Target, the oxygen regulatory protein NreC from Bacillota (possibly a single domain of it): MLFDPGVTVKIVKAFNSINNEKQDKVEKDNDKLELLTAREKEVAKLIATGKSNKEICNLLFLTEGTVKNYVTRILEKLELNSRTELAVFISKGDI

Starting binder, a nanobody (VHH): DVQLQASGGGSVQAGGSLRLSCVASQNVSSFFGVGWYRQVPGSQRERVALIFDDRIYYAGSVEGRFTISRDNAKNSIYLQMNNLKPEDSAVYYCRAVTDNFYWGQGTQVTVSS

Predicted complex (target, then binder):
């Protein structure tokens, strides 16, 4: 960062470093969300609201096999181990 | 159902190399993903390497040292592990991602200093 030197610049850099750390974590989570297709995001949102696979089938006009494929793809892409972890992850993300 | 048979583990000195192999009972080209995970006792399994939708991902701790590959003709997935460190010691599992998750049995890798 090419700024004039001084105490104000040091304070701003320290503040930006703290905010950048939080922003970097959010960006990493949002980067993972960008791995999802539009349809995968749609399924993930429904899982996060507590919908069952059967309910998702009915809402999106999909077979249970297709919904299972989406669930495993989403969990693997996001490095999550459960639907509960997915629901938490989505509640924190901007999807 | 997918069955996975992992092999190639063993003991090696730090700085050494090992190659893990995993043979699948079905055509690996039909899977969404194939990968390698590892587990130290008392911890959760962690992802080491993944091929998913023809893209390759590595854990930061192994990037540059490990190489995942697959041979569709042999229905096999490999993990070439170079410049091994004691912290790489773990049970390694191969994994397939389809409409479900499938795991091979573990193969022990032990790296002595």
């Amino acid at each position: 960062m090419l700024f004039d030197p001084g105490v104000t610049v040091k304070i701003v850099k320290a503040f930006n470093s703290i905010n950048n750390e939080k922003q970097d974590k959010v960006e990493k989570d949002n980067d993972k969300l960008e791995l999802l297709t539009a349809r995968e995001k749609e399924v993930a949102k429904l899982i996060a609201t507590g919908k069952s696979n059967k309910e998702i089938c009915n809402l999106l006009f999909l077979t249970e096999g297709t919904v299972k494929n989406y669930v495993t793809r989403i969990l693997e892409k996001l490095e999550l181990n459960s639907r509960t972890e997915l629901a938490v992850f989505i509640s924190k993300g901007d999807i | 159902d997918v069955q996975l048979q992992a092999s190639g583990g063993g003991s090696v000195q730090a700085g050494g190399s090992l190659r893990l192999s995993c043979v699948a009972s079905q055509n690996v080209s039909s899977f969404f993903g194939v990968g390698w995970y590892r587990q130290v006792p008392g911890s959760q399994r962690e992802r080491v390497a993944l091929i998913f939708d023809d893209r390759i991902y590595y854990a930061g701790s192994v990037e540059g040292r490990f190489t995942i590959s697959r041979d569709n003709a042999k229905n096999s997935i490999y993990l070439q592990m170079n410049n091994l460190k004691p912290e790489d010691s773990a049970v390694y599992y191969c994994r397939a991602v389809t409409d479900n998750f499938y795991w091979g049995q573990g193969t022990q890798v032990t790296v002595s200093s």

The site is a mostly helical stretch of NreC where charged residues lie beside a small nonpolar patch. Both chains are numbered sequentially, with no antibody numbering scheme. Target E76 forms a hydrogen bond with binder Y37 and salt bridges with binder R47 and R95, while the binder's L50, F52 and V97 close around it. Target R73 pairs with binder D53 and touches binder F32 and F52, and target T72 and L75 meet the CDR3 loop.

All structures and binding effects described here are computed, and none has been measured. Each candidate is made from the best design so far, called the parent, and is judged against it.

The predicted binding outcome for D99->Q/F101->N, compared with the starting design, is a large loss. Both swaps lie in CDR3. In the parent, F101 rests against target T72 and L75, while D99 only grazes target K68, N69 and T72. The candidate cannot be placed reliably on the target, so it offers no new contacts to inspect. Losing a nonpolar ring over a leucine is a plausible cause, but a negative charge disappears too, and this pair cannot separate the effects.

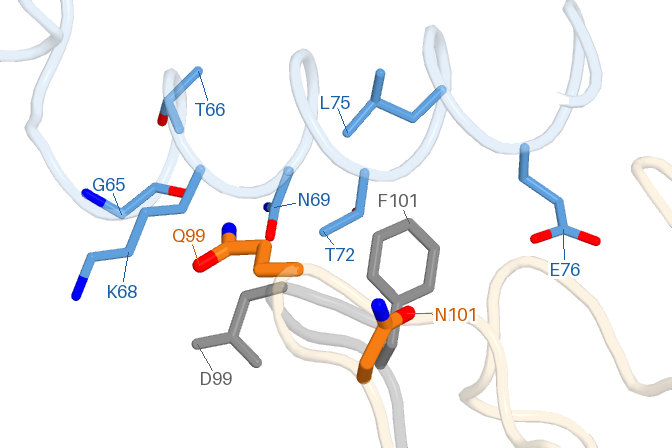
D99->Q/F101->N is laid onto the parent's pose, with old side chains in gray, new ones in orange and target residues, including K68, N69, T72 and L75, in blue. In every panel, a dashed line is a polar contact in that particular model; only those that persist from model to model count as bonds in the text.

The F32->V/Y57->W candidate is predicted to leave the binder better able to bind the target. In CDR1, the smaller V32 keeps the contacts that phenylalanine made with target N69 and R73. In CDR2, W57 settles against target L35, which tyrosine scarcely reached, and its broader ring probably covers more of that nonpolar side chain.

Other binder residues adjust as well. R55 now touches target L35 and forms a hydrogen bond to the backbone of target E34, while R47 loses its salt bridge to target E76 and gains a hydrogen bond to the backbone of target K77. Neither swap can take the credit alone, and both pass into the new parent.

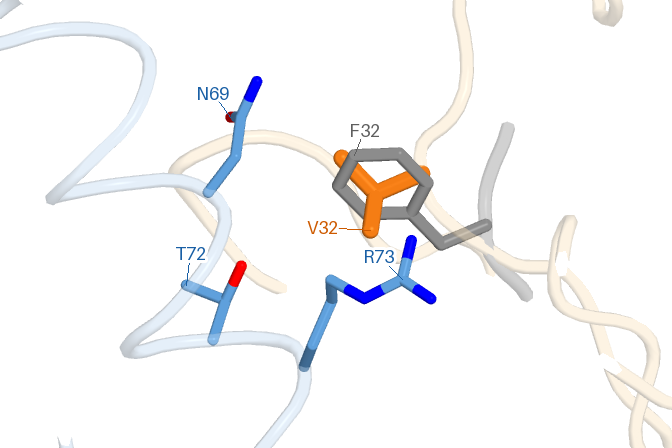
The F32->V swap is shown beside target N69, T72 and R73.

The thing to know about R55->P is that it strengthens the modelled interaction. Proline at this CDR2 position gives up arginine's newly acquired contacts with target E34 and L35 and makes no lasting ones of its own, so the contacts do not explain the gain. One possibility is that its ring, which restricts the backbone, holds the loop in a useful shape. P55 is carried forward.

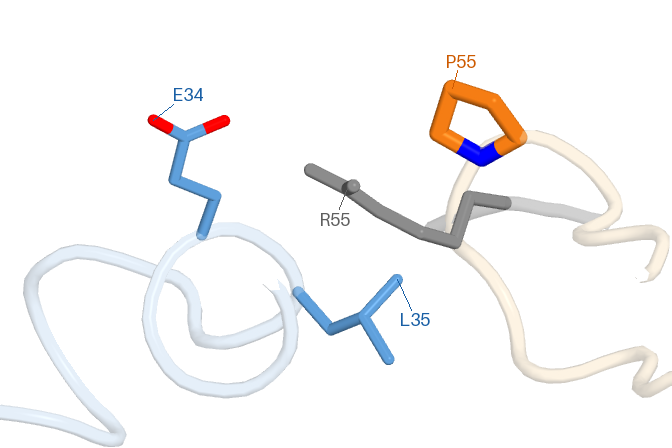
The R55->P swap is shown with target E34 and L35.

The prediction for T98->V gives its effect on binding as strongly unfavorable. In the parent, this CDR3 residue is linked to target T72 by a backbone hydrogen bond, and with valine no dependable complex emerges. Valine has the same backbone and nearly the same shape as threonine, so that bond alone does not account for the result. The hydroxyl group may help to set the loop's conformation. The parent keeps T98.

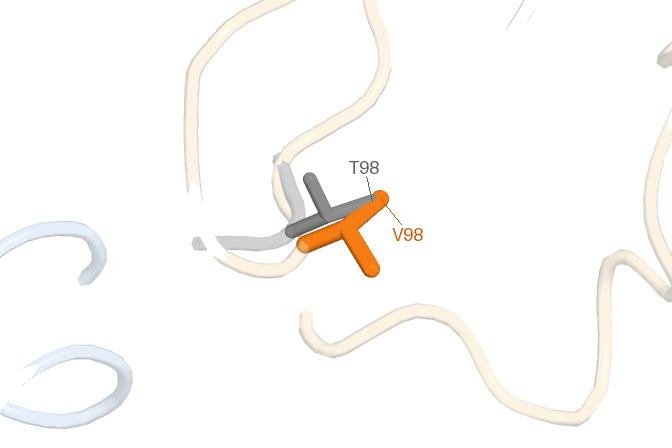
The T98->V swap is shown with no target residue near enough to draw.

For the F101->Q candidate, the predicted strength of binding shrinks sharply. The parent's ring lies across target T72, L75 and E76, whereas the glutamine variant has no well-defined position on the target. An amide is probably a poor cover for the methyl group of a threonine and the side chain of a leucine. Here a polar swap at binder position 101 is enough for a large loss, with D99 untouched.

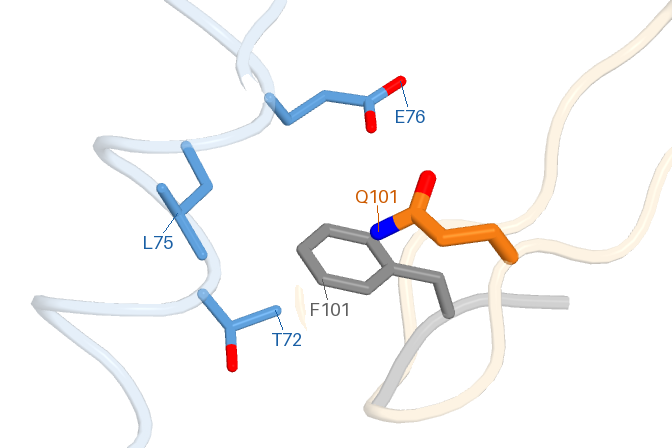
The F101->Q swap is shown against target T72, L75 and E76.

With the parent as the point of comparison, the computed outcome for D53->E is a loss. Aspartate in this CDR2 position forms a salt bridge with target R73, but glutamate holds no consistent contact. Since the charge is unchanged, the extra methylene group probably places the carboxylate less well. A salt bridge depends on geometry as well as on opposite charges, and D53 stays.

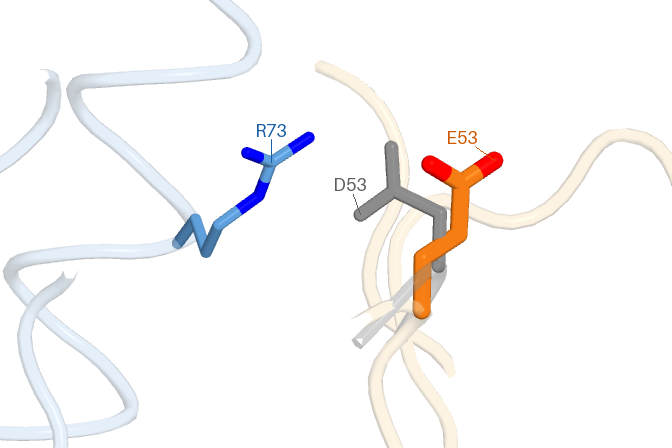
The D53->E swap is shown with target R73.

The D99->N candidate is expected to leave the binder less able to bind the target. In the current parent, D99 leans against target K68, while asparagine merely brushes target K68, N69 and T72. The two side chains are almost the same size, which points to charge. An acid near a lysine may contribute attraction even without a defined salt bridge. The swap is dropped.

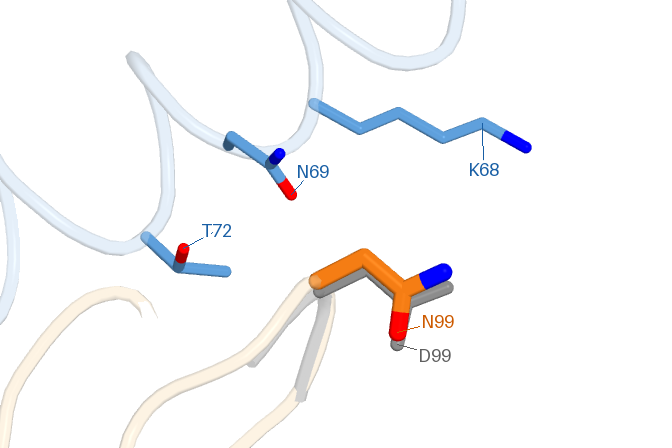
The D99->N swap is shown near target K68, N69 and T72.

The main point about T98->E is that it greatly weakens the predicted interaction. The parent's backbone hydrogen bond to target T72 gives way to a complex too uncertain to interpret. A long, charged side chain thus fares as badly here as the compact, nonpolar valine. This suggests that CDR3 relies on threonine's particular combination of small size and a hydroxyl group, although the contacts do not show how.

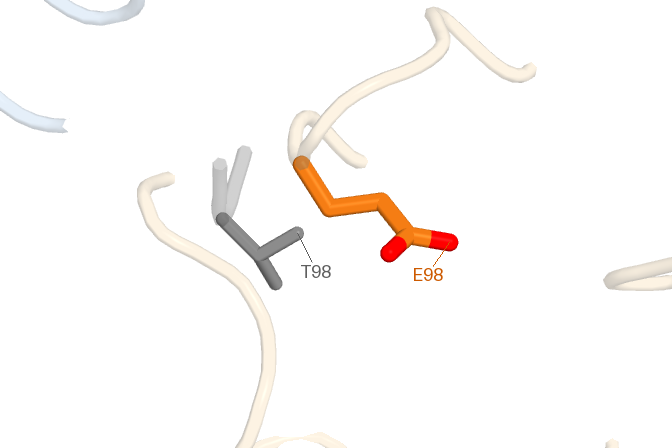
The T98->E swap is shown without target residues, none being within drawing range.

The computed effect of D99->F on binding is strongly unfavorable. Where aspartate sat against target K68, the phenylalanine variant finds no convincing way to dock. Like asparagine, phenylalanine removes the negative charge, but it also brings a bulky nonpolar ring to a polar part of the site, which may explain the larger loss. D99 remains in the parent.

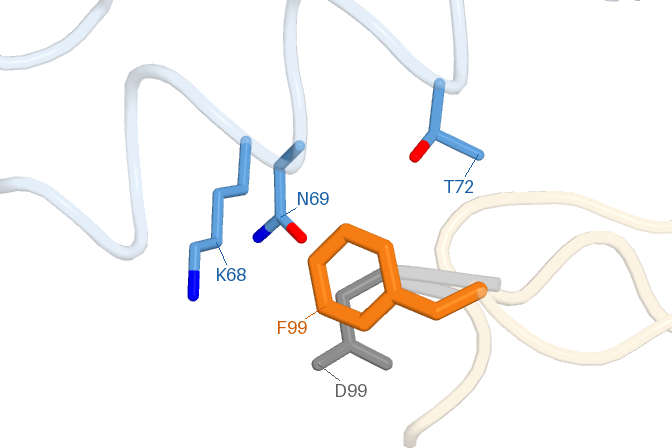
The D99->F swap is shown with target K68, N69 and T72.

For the R95->K/N100->Y candidate, the expected strength of binding falls steeply. Yet these CDR3 swaps change little that can be seen. K95 touches target E76 and forms a salt bridge with it, as arginine did, and Y100 skims target T72, as asparagine did. Binder D54 even gains a salt bridge to target R73. The contacts leave the loss unexplained, and it cannot be assigned to either swap. Neither is kept.

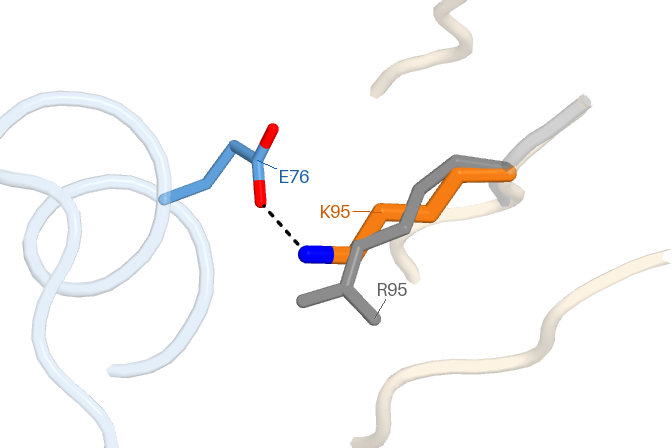
The R95->K swap is shown at target E76, with the parent laid onto the candidate's pose.

The modelled binding outcome for V32->L, relative to the parent, is a loss. Both side chains lie against target N69 and R73, so the identity of the partners does not explain the difference. Valine is shorter and branches closer to the backbone, and it may fit between CDR1 and the target helix more easily. That reading agrees with the earlier gain on replacing F32, although W57 arrived in the same step. V32 is retained.

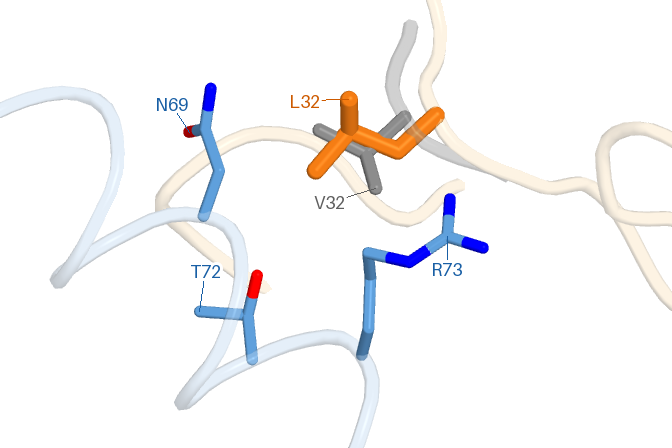
The V32->L swap is shown beside target N69, T72 and R73.

The F52->M candidate is predicted to make the binder better at binding the target. Methionine in this CDR2 position meets the same target residues as phenylalanine: R73, E76 and K77. These have charged tips, but their hydrocarbon stems offer a surface for nonpolar packing. A flexible, unbranched side chain may follow that uneven surface more closely than a rigid ring does. M52 joins the parent.

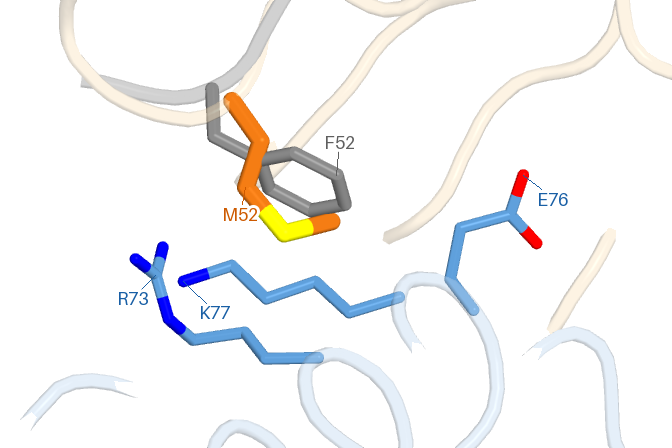
The F52->M swap is shown with target R73, E76 and K77, the earlier binder being laid onto the new pose.

What matters about A59->I is that it leaves the predicted interaction essentially alone. Neither alanine nor isoleucine at this CDR2 position stays in contact with the target, so the added nonpolar bulk presumably has no target surface to cover. The parent keeps A59.

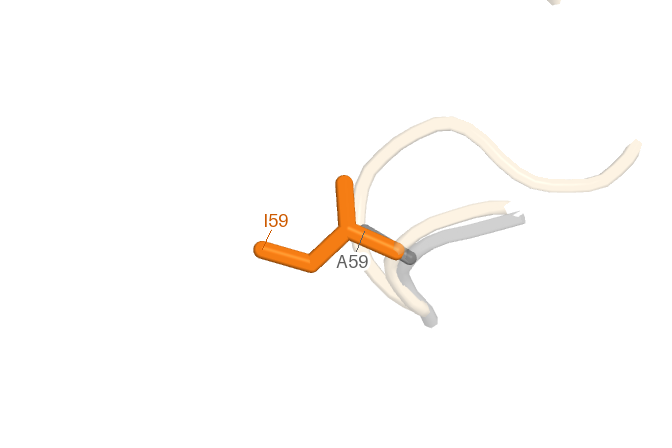
The A59->I swap is shown with no target residue close enough to appear.

The calculation for D53->E/D99->Q gives its effect on binding as unfavorable. In the current parent, D53 forms salt bridges with target R73 and K77, despite the nearby negative charge of target E40. E53 escapes that like-charge contact but keeps only the bridge to R73. Meanwhile Q99 rests against target K68, where D99 now makes only glancing contact with target K68, N69 and T72.

The loss agrees with that of D53->E alone, though the share of each swap is unknown. Because a binder with Q99 can still dock, F101->N looks the likelier source of the first candidate's large loss.

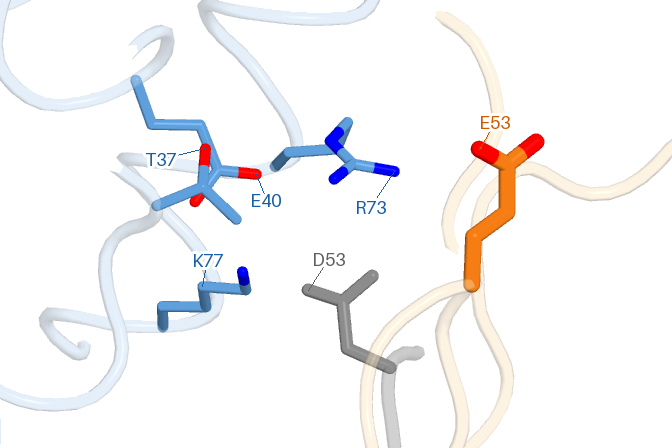
The D53->E swap is shown among target T37, E40, R73 and K77.

For the F101->L candidate, the predicted strength of binding persists at about the parent's level. Leucine still covers target T72 and L75 but no longer reaches target E76. Around that glutamate, binder Y37 gains a packing contact, R47 regains its salt bridge and R95 loses its packing. Set beside the glutamine result, this suggests that position 101 needs nonpolar bulk and that the aromatic ring itself is dispensable. With no gain from the swap, F101 stays.

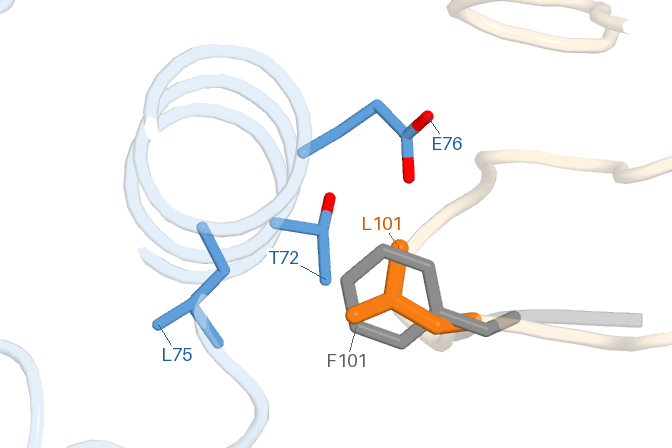
The F101->L swap is shown against target T72, L75 and E76.

Against the parent, the predicted binding outcome for D53->Y is a large loss. Tyrosine cannot replace aspartate's salt bridges to target R73 and K77, and no trustworthy bound arrangement is found. Any relief from removing a negative charge near target E40 appears to be outweighed by the lost pairing, the added bulk or both. Together with the glutamate result, this points to a short acid at position 53.

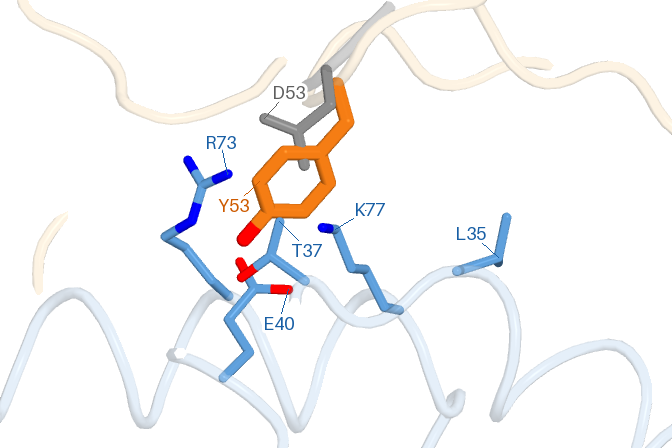
The D53->Y swap is laid onto the parent's pose beside target L35, T37, E40, R73 and K77.

The best design overall carries F32->V/F52->M/R55->P/Y57->W. Its interface is modelled with confidence, and it is predicted to bind far better than the starting nanobody.

Final binder: DVQLQASGGGSVQAGGSLRLSCVASQNVSSFVGVGWYRQVPGSQRERVALIMDDPIWYAGSVEGRFTISRDNAKNSIYLQMNNLKPEDSAVYYCRAVTDNFYWGQGTQVTVSS

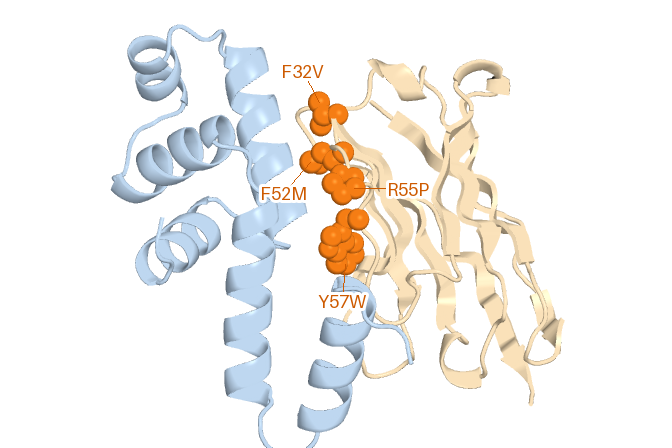
The whole final complex is shown with the target in pale blue, the binder in pale orange and the side chains that differ from the start as orange spheres.

The predictions favor a binder that surrounds target E76 with both polar and nonpolar partners. Binder Y37 and R95 supply a hydrogen bond and a salt bridge, while L50, M52 and V97 provide the packing. Binder R47 holds the backbone of target E76 and K77 and pairs with target E79. Within this group, only position 52 is tested by itself, and there flexible methionine is preferred to phenylalanine.

Around this center, the favored binder has a short acid at 53 for target R73 and K77, and phenylalanine or leucine at 101 for target T72 and L75. It keeps threonine at 98 and aspartate at 99, and it takes proline at 55 even at the cost of direct contacts. Compact valine at 32, against target N69 and R73, and broad tryptophan at 57, against target L35, are favored as a pair.

The predictions count against a polar amide at binder position 101, a longer or aromatic residue at 53, valine or glutamate at 98, loss of the charge at 99, leucine in place of valine at 32, and the combination R95->K/N100->Y. Several of these swaps look conservative, so chemical resemblance alone is a poor guide to predicted binding at this site.